Minibinder substitutions against a CBS domain-containing protein

The target was a CBS domain-containing protein from Thermodesulfobacteriales.

Target sequence: MKDLTQIKVNEVMSRTLITVDIDTTFEEIIKTFNESKVHALIVIGPGGEFMGVLSHSDVIKGLKEYGPKIFDLVAEDLMYPKPYSIDPNANLKEAAAIMIKNKVHRLLVISSHSGKYIPVGVLSATDIIRVIAGS

Starting binder sequence: QEEFFFSREERKQFAFLFEMEGEEEEESDEYLVYIPDMYAFIQELMAELEAAEAAASNSRSRSRARARREIYLMLLNLLREFEREVLRRRQQ

All structures and effects described here came from computation, and none was measured in an experiment.

The first trial, Q13M+I35W+M74Q, gave a large predicted loss against the starting design. Binder Gln13 in helix 1 had rested on target Ile100, Ile35 in helix 2 had grazed Ile60, and Met74 in helix 3 had lain across Ile30, Lys31 and Asn34. The variant could not be placed reliably. A polar amide on Ile30 or a bulky indole beside Ile60 might have been responsible.

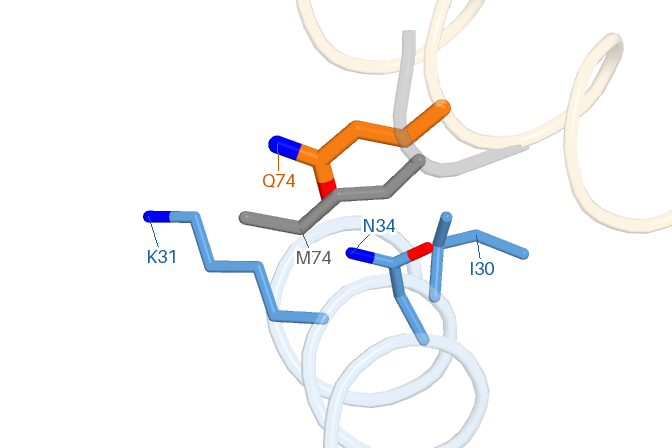
M74Q with target Ile30, Lys31 and Asn34; in the close-ups, old side chains are gray, new ones orange and target residues blue. The close-ups each come from a single predicted structure, whose polar contacts are dashed; some don't hold up in repeat predictions, and the text doesn't count them.

F16L+F82I was expected to hurt, again relative to the start. Phe16 in helix 1 had no lasting contact, whereas Phe82 in helix 3 had covered target Ile60. Both replacements were still hydrophobic, and with no dependable model of the complex, the loss went unexplained.

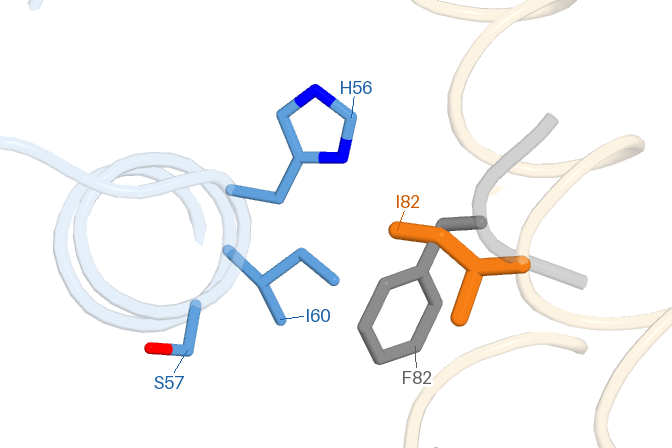
F82I with target His56, Ser57 and Ile60.

With E24Y+L45Q, predicted affinity increased, and this variant became the running best. Loop residue 24 traded a salt bridge to target Arg106 for light contact with Val104 and Arg106, while position 45 in helix 2 brushed Pro68 instead of Phe71. Binder Phe14 gained target Ala96 and binder Ile71 gained target Phe71, although Tyr31 lost target Lys64 and Leu75 lost target Leu63. The benefit may have come from this repacking.

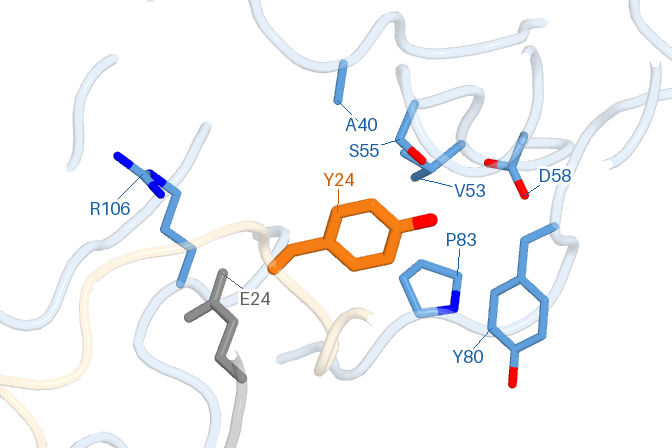
E24Y with nearby target residues including Val53, Asp58 and Arg106, the old binder overlaid on the new pose.

F5G+I71T was predicted to be tolerated, leaving the running best unchanged. Glycine gave up the contacts of binder loop residue Phe5 with target Met1, Lys2 and Asp3. In helix 3, the smaller Thr71 kept target Glu27, Ile30 and Phe71 but no longer reached Lys31. Neither the ring nor that extra reach appeared essential.

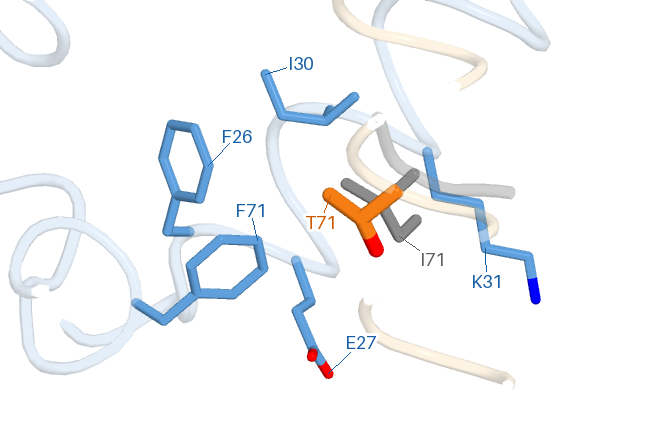
I71T with target Phe26, Glu27, Ile30, Lys31 and Phe71.

The predicted effect of F4L+R68I was strongly negative. Binder Phe4, in the opening loop, had only skimmed target Met1, and Arg68 in helix 3 had leaned on target Phe71. No reliable binding mode emerged. A short, branched isoleucine may have been a poor stand-in for the long, polar arginine, but its effect was not isolated.

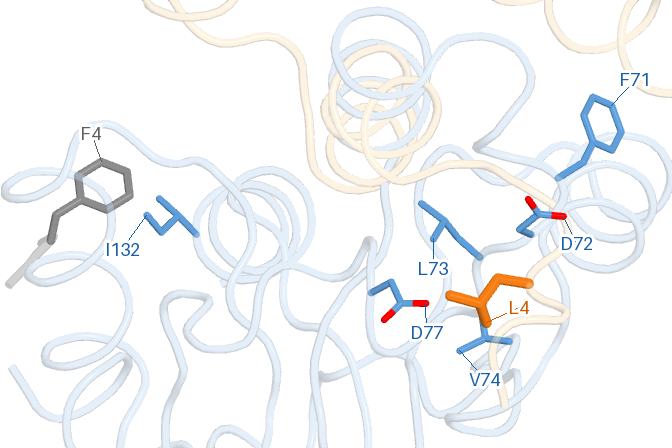
F4L with target residues including Phe71, Leu73 and Val74, the variant overlaid on the earlier pose.

E2R+L75E was predicted to be highly damaging. Binder loop residue Glu2 had touched target Met1, while Leu75 in helix 3 had sat against target Phe26 and Ile30. The variant had no credible placement. The likelier cause was the carboxylate at 75, since burying a charge among hydrophobic side chains costs it its water without supplying a partner.

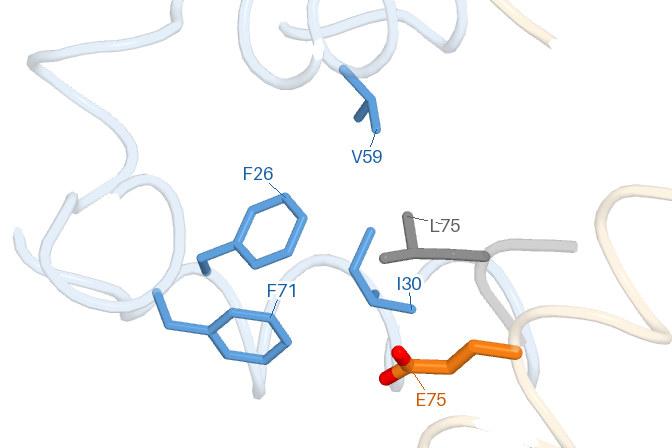
L75E with target Phe26, Ile30, Val59 and Phe71, the variant overlaid on the earlier pose.

Predicted affinity held about steady with E3F+Y34E, which was not kept. Binder loop position 3 remained marginal, grazing target Asp3 instead of Met1. In helix 2, Glu34 lay against target Lys64 as the tyrosine had and added a salt bridge to it, while binder Glu81 gained a hydrogen bond to target His39. These polar contacts brought no net benefit, perhaps because water competes for them.

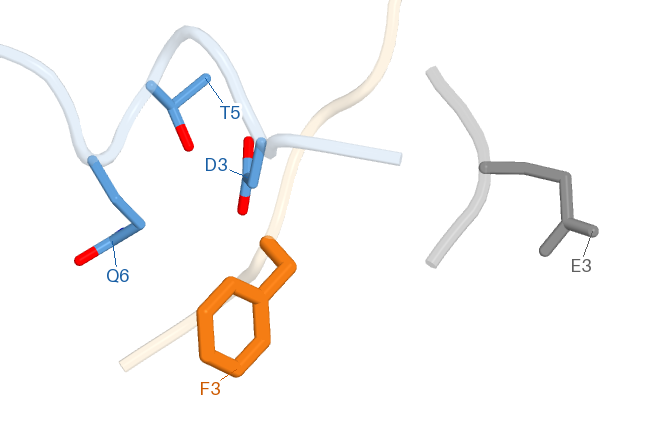
E3F with target Asp3, Thr5 and Gln6, the old binder overlaid on the new pose.

F14M+E25F gave neither a predicted gain nor a loss and was also set aside. In helix 1, Met14 retained the phenylalanine's contacts with target Ala96, Ile100, Ile128 and Ile129 but lost Ile132. Loop position 25, previously without a stable partner, now met target Ala40, Val53, Arg106, Leu108 and Val122. The new packing may have offset a poorer fit at 14, or both changes may have mattered little.

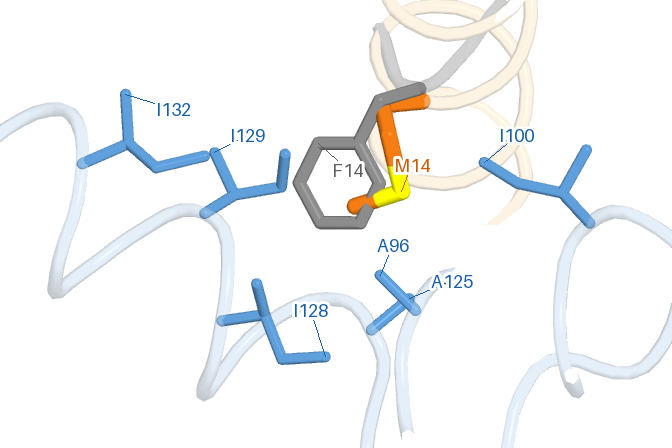
F14M with target Ala96, Ile100, Ala125, Ile128, Ile129 and Ile132.

Q1N+F82V was predicted to be advantageous and became the running best. The binder's first residue had no persistent contact in either form. Phe82 had lain on target Ser57 and Ile60, whereas Val82 met His56 and Ile60; binder Tyr31 picked up Ser57, and Met38 lost Ile60. Valine's compactness may have let the helices settle differently. The earlier loss with the slightly larger isoleucine, alongside F16L, argued against simply shrinking this position.

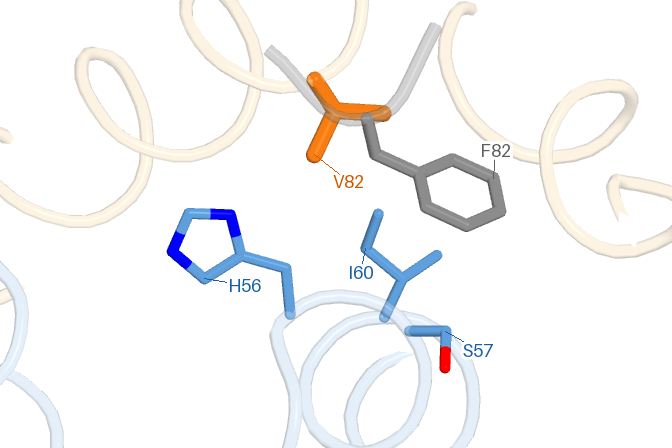
F82V with target His56, Ser57 and Ile60.

For R68H+I71T the predicted effect was neutral, and the running best stood. Binder His68 packed against target Phe71 as arginine had, suggesting that either flat, polar group could serve. Binder Thr71 kept target Ile30 and Phe71 and exchanged Glu27 and Lys31 for Phe26.

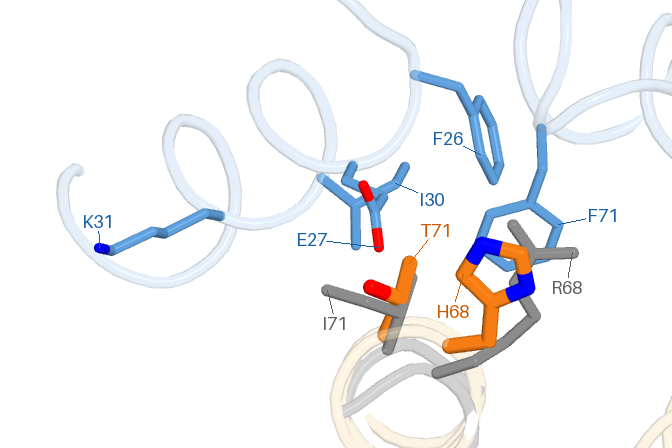
R68H and I71T with target Phe26, Glu27, Ile30, Lys31 and Phe71.

Predicted affinity decreased sharply with E26I+I71W. Binder loop residue Glu26 had made no regular contact, but Ile71 had been fitted among target Glu27, Ile30, Lys31 and Phe71. Tryptophan was plausibly too large for that space, though the resulting model was too uncertain to show it.

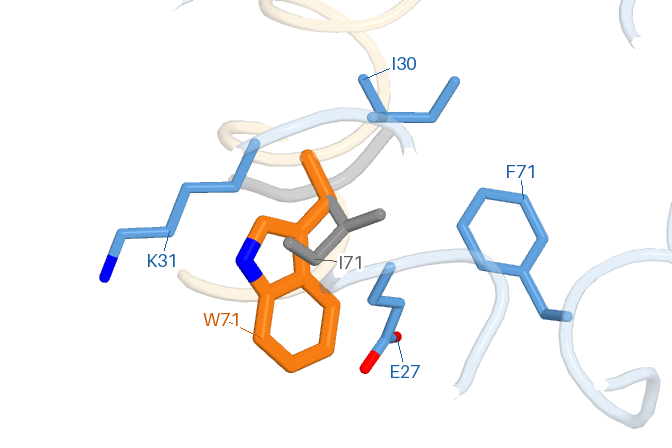
I71W with target Glu27, Ile30, Lys31 and Phe71.

E25I+M38L+I71T brought a predicted gain, and all three were carried forward. Loop position 25 still had no consistent partner. In helix 2, Met38 had touched target Leu63 and Lys64, while Leu38 sat on Ile60 and Leu63, a more purely hydrophobic pairing. Binder Thr71 again kept target Glu27, Ile30 and Phe71 without Lys31. Since I71T had appeared in two neutral trials, Leu38 was a reasonable candidate for the gain, but the binder also shifted as a whole and no substitution could be credited alone.

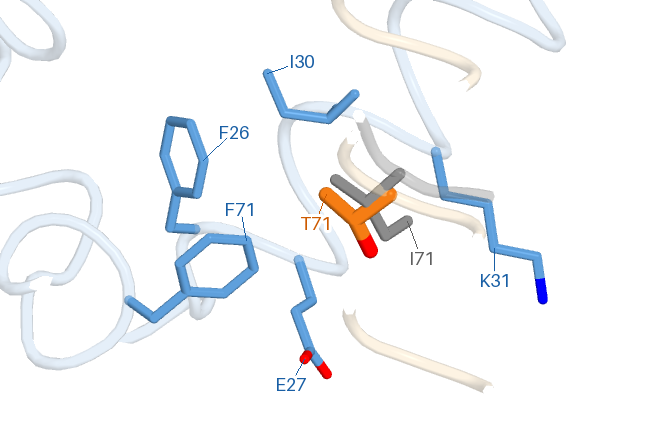
I71T with target Phe26, Glu27, Ile30, Lys31 and Phe71.

Q45Y+T71V was expected to hurt badly. Binder Gln45 had just reached target Pro68, and Thr71 had rested on target Glu27, Ile30 and Phe71. The variant's position on the target was unresolved. Valine resembles both threonine and isoleucine, each already accepted at 71, so the bulky tyrosine at 45 was the more likely culprit.

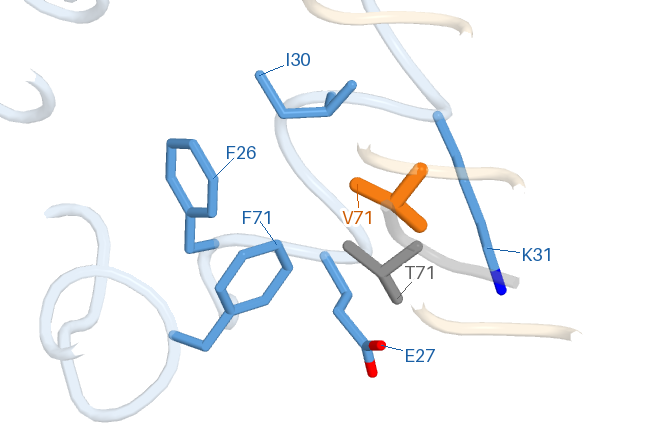
T71V with target Phe26, Glu27, Ile30, Lys31 and Phe71.

F16V+E19T was predicted to make little difference and was not adopted. Neither helix 1 position engaged the target steadily, before or after. The binder moved, with Phe14 gaining target Ile100, Leu78 gaining target Phe33 and Met20 losing target His105.

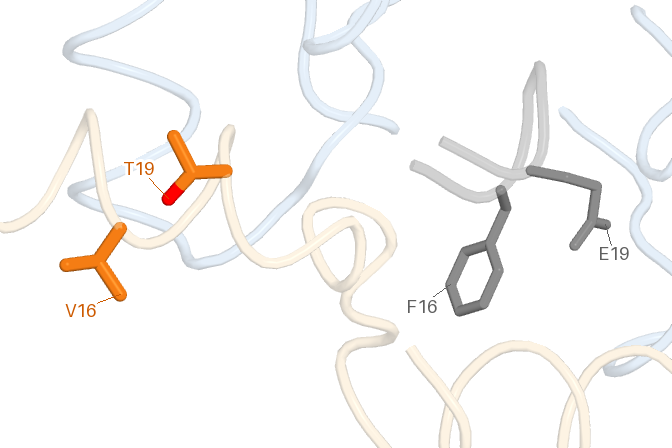
F16V and E19T, the old binder overlaid on the new pose, with no target residue close enough to draw.

The predicted effect of F16A+E85D was positive, making it the running best. Position 16 remained off the interface. In helix 3, Asp85 formed a hydrogen bond to target His39, where the longer glutamate had found no lasting partner. The binder shifted too: Phe5 reached target Lys2, Phe6 reached target Ala96 and Ile132, and Met20 left target His105. The new bond, the repacking or alanine's preference for helices could each have contributed.

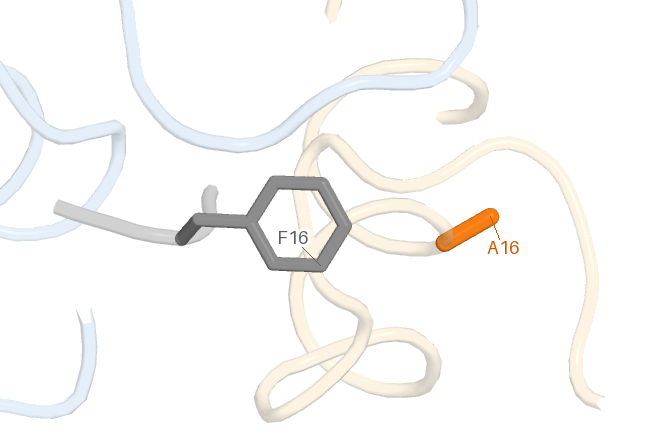
F16A, the old binder overlaid on the new pose, with no target residue close enough to draw.

Y31Q+L38T produced a large predicted loss. In helix 2, Tyr31 had covered target Ser57, Ile60 and Lys61, but glutamine offered only a hydrogen bond to Ser57. Thr38 scarcely reached target Ile60 and Leu63, on which leucine had packed, and binder Tyr34 and Ile35 also lost Ile60. Two smaller, polar side chains apparently stripped this hydrophobic patch of much of its cover.

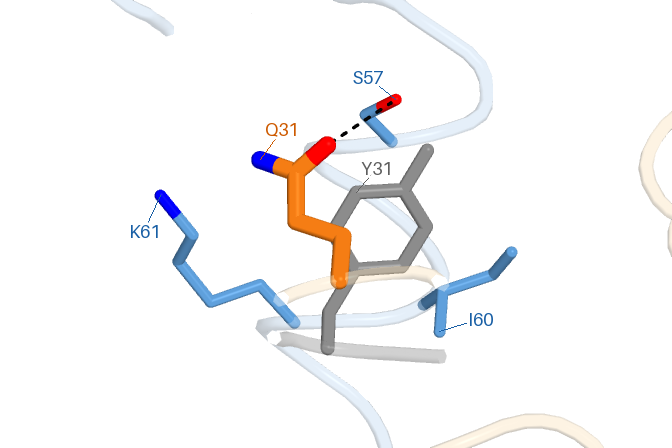
Y31Q with target Ser57, Ile60 and Lys61.

The best design overall was the one from the F16A+E85D trial, carrying Q1N+F16A+E24Y+E25I+M38L+L45Q+I71T+F82V+E85D. Its interface was modelled with confidence, and its predicted affinity was far above that of the start.

Final binder sequence: NEEFFFSREERKQFAALFEMEGEYIEESDEYLVYIPDLYAFIQEQMAELEAAEAAASNSRSRSRARARRETYLMLLNLLREVERDVLRRRQQ

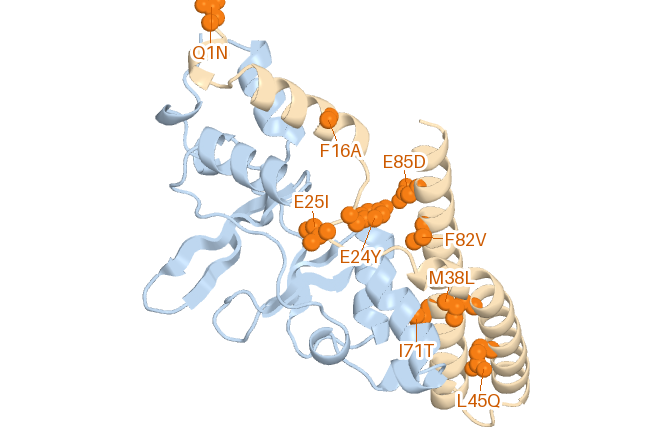
The final complex, with the target pale blue, the binder pale orange and side chains that differ from the start as orange spheres.

The predictions favored hydrophobic cover on two target surfaces. On the first, binder Tyr31, Ile35, Leu38, Leu78, Leu79 and a compact Val82 surrounded target Ile60, while Met74 and Leu75 covered target Ile30, with Leu75 also reaching Phe26 and Leu63. On the second, binder Phe6, Phe14, Leu17 and Phe18 spread over target Ala96, Met99, Ile100, Ile129 and Ile132, with methionine also tolerated at 14. Polar groups suited the margins: Asp85 by target His39, Glu10 by target Lys93, tyrosine or glutamate at 34 by target Lys64, and arginine or histidine at 68 by target Phe71. Binder position 71 accepted threonine or isoleucine.

The predictions disfavored a charge at binder position 75, smaller polar residues at 31 and 38 together, and possibly glutamine at 74, isoleucine at 68 or 82, and large aromatics at 35, 45 or 71. Every substitution was tested in combination, so these preferences for individual positions remained inferences.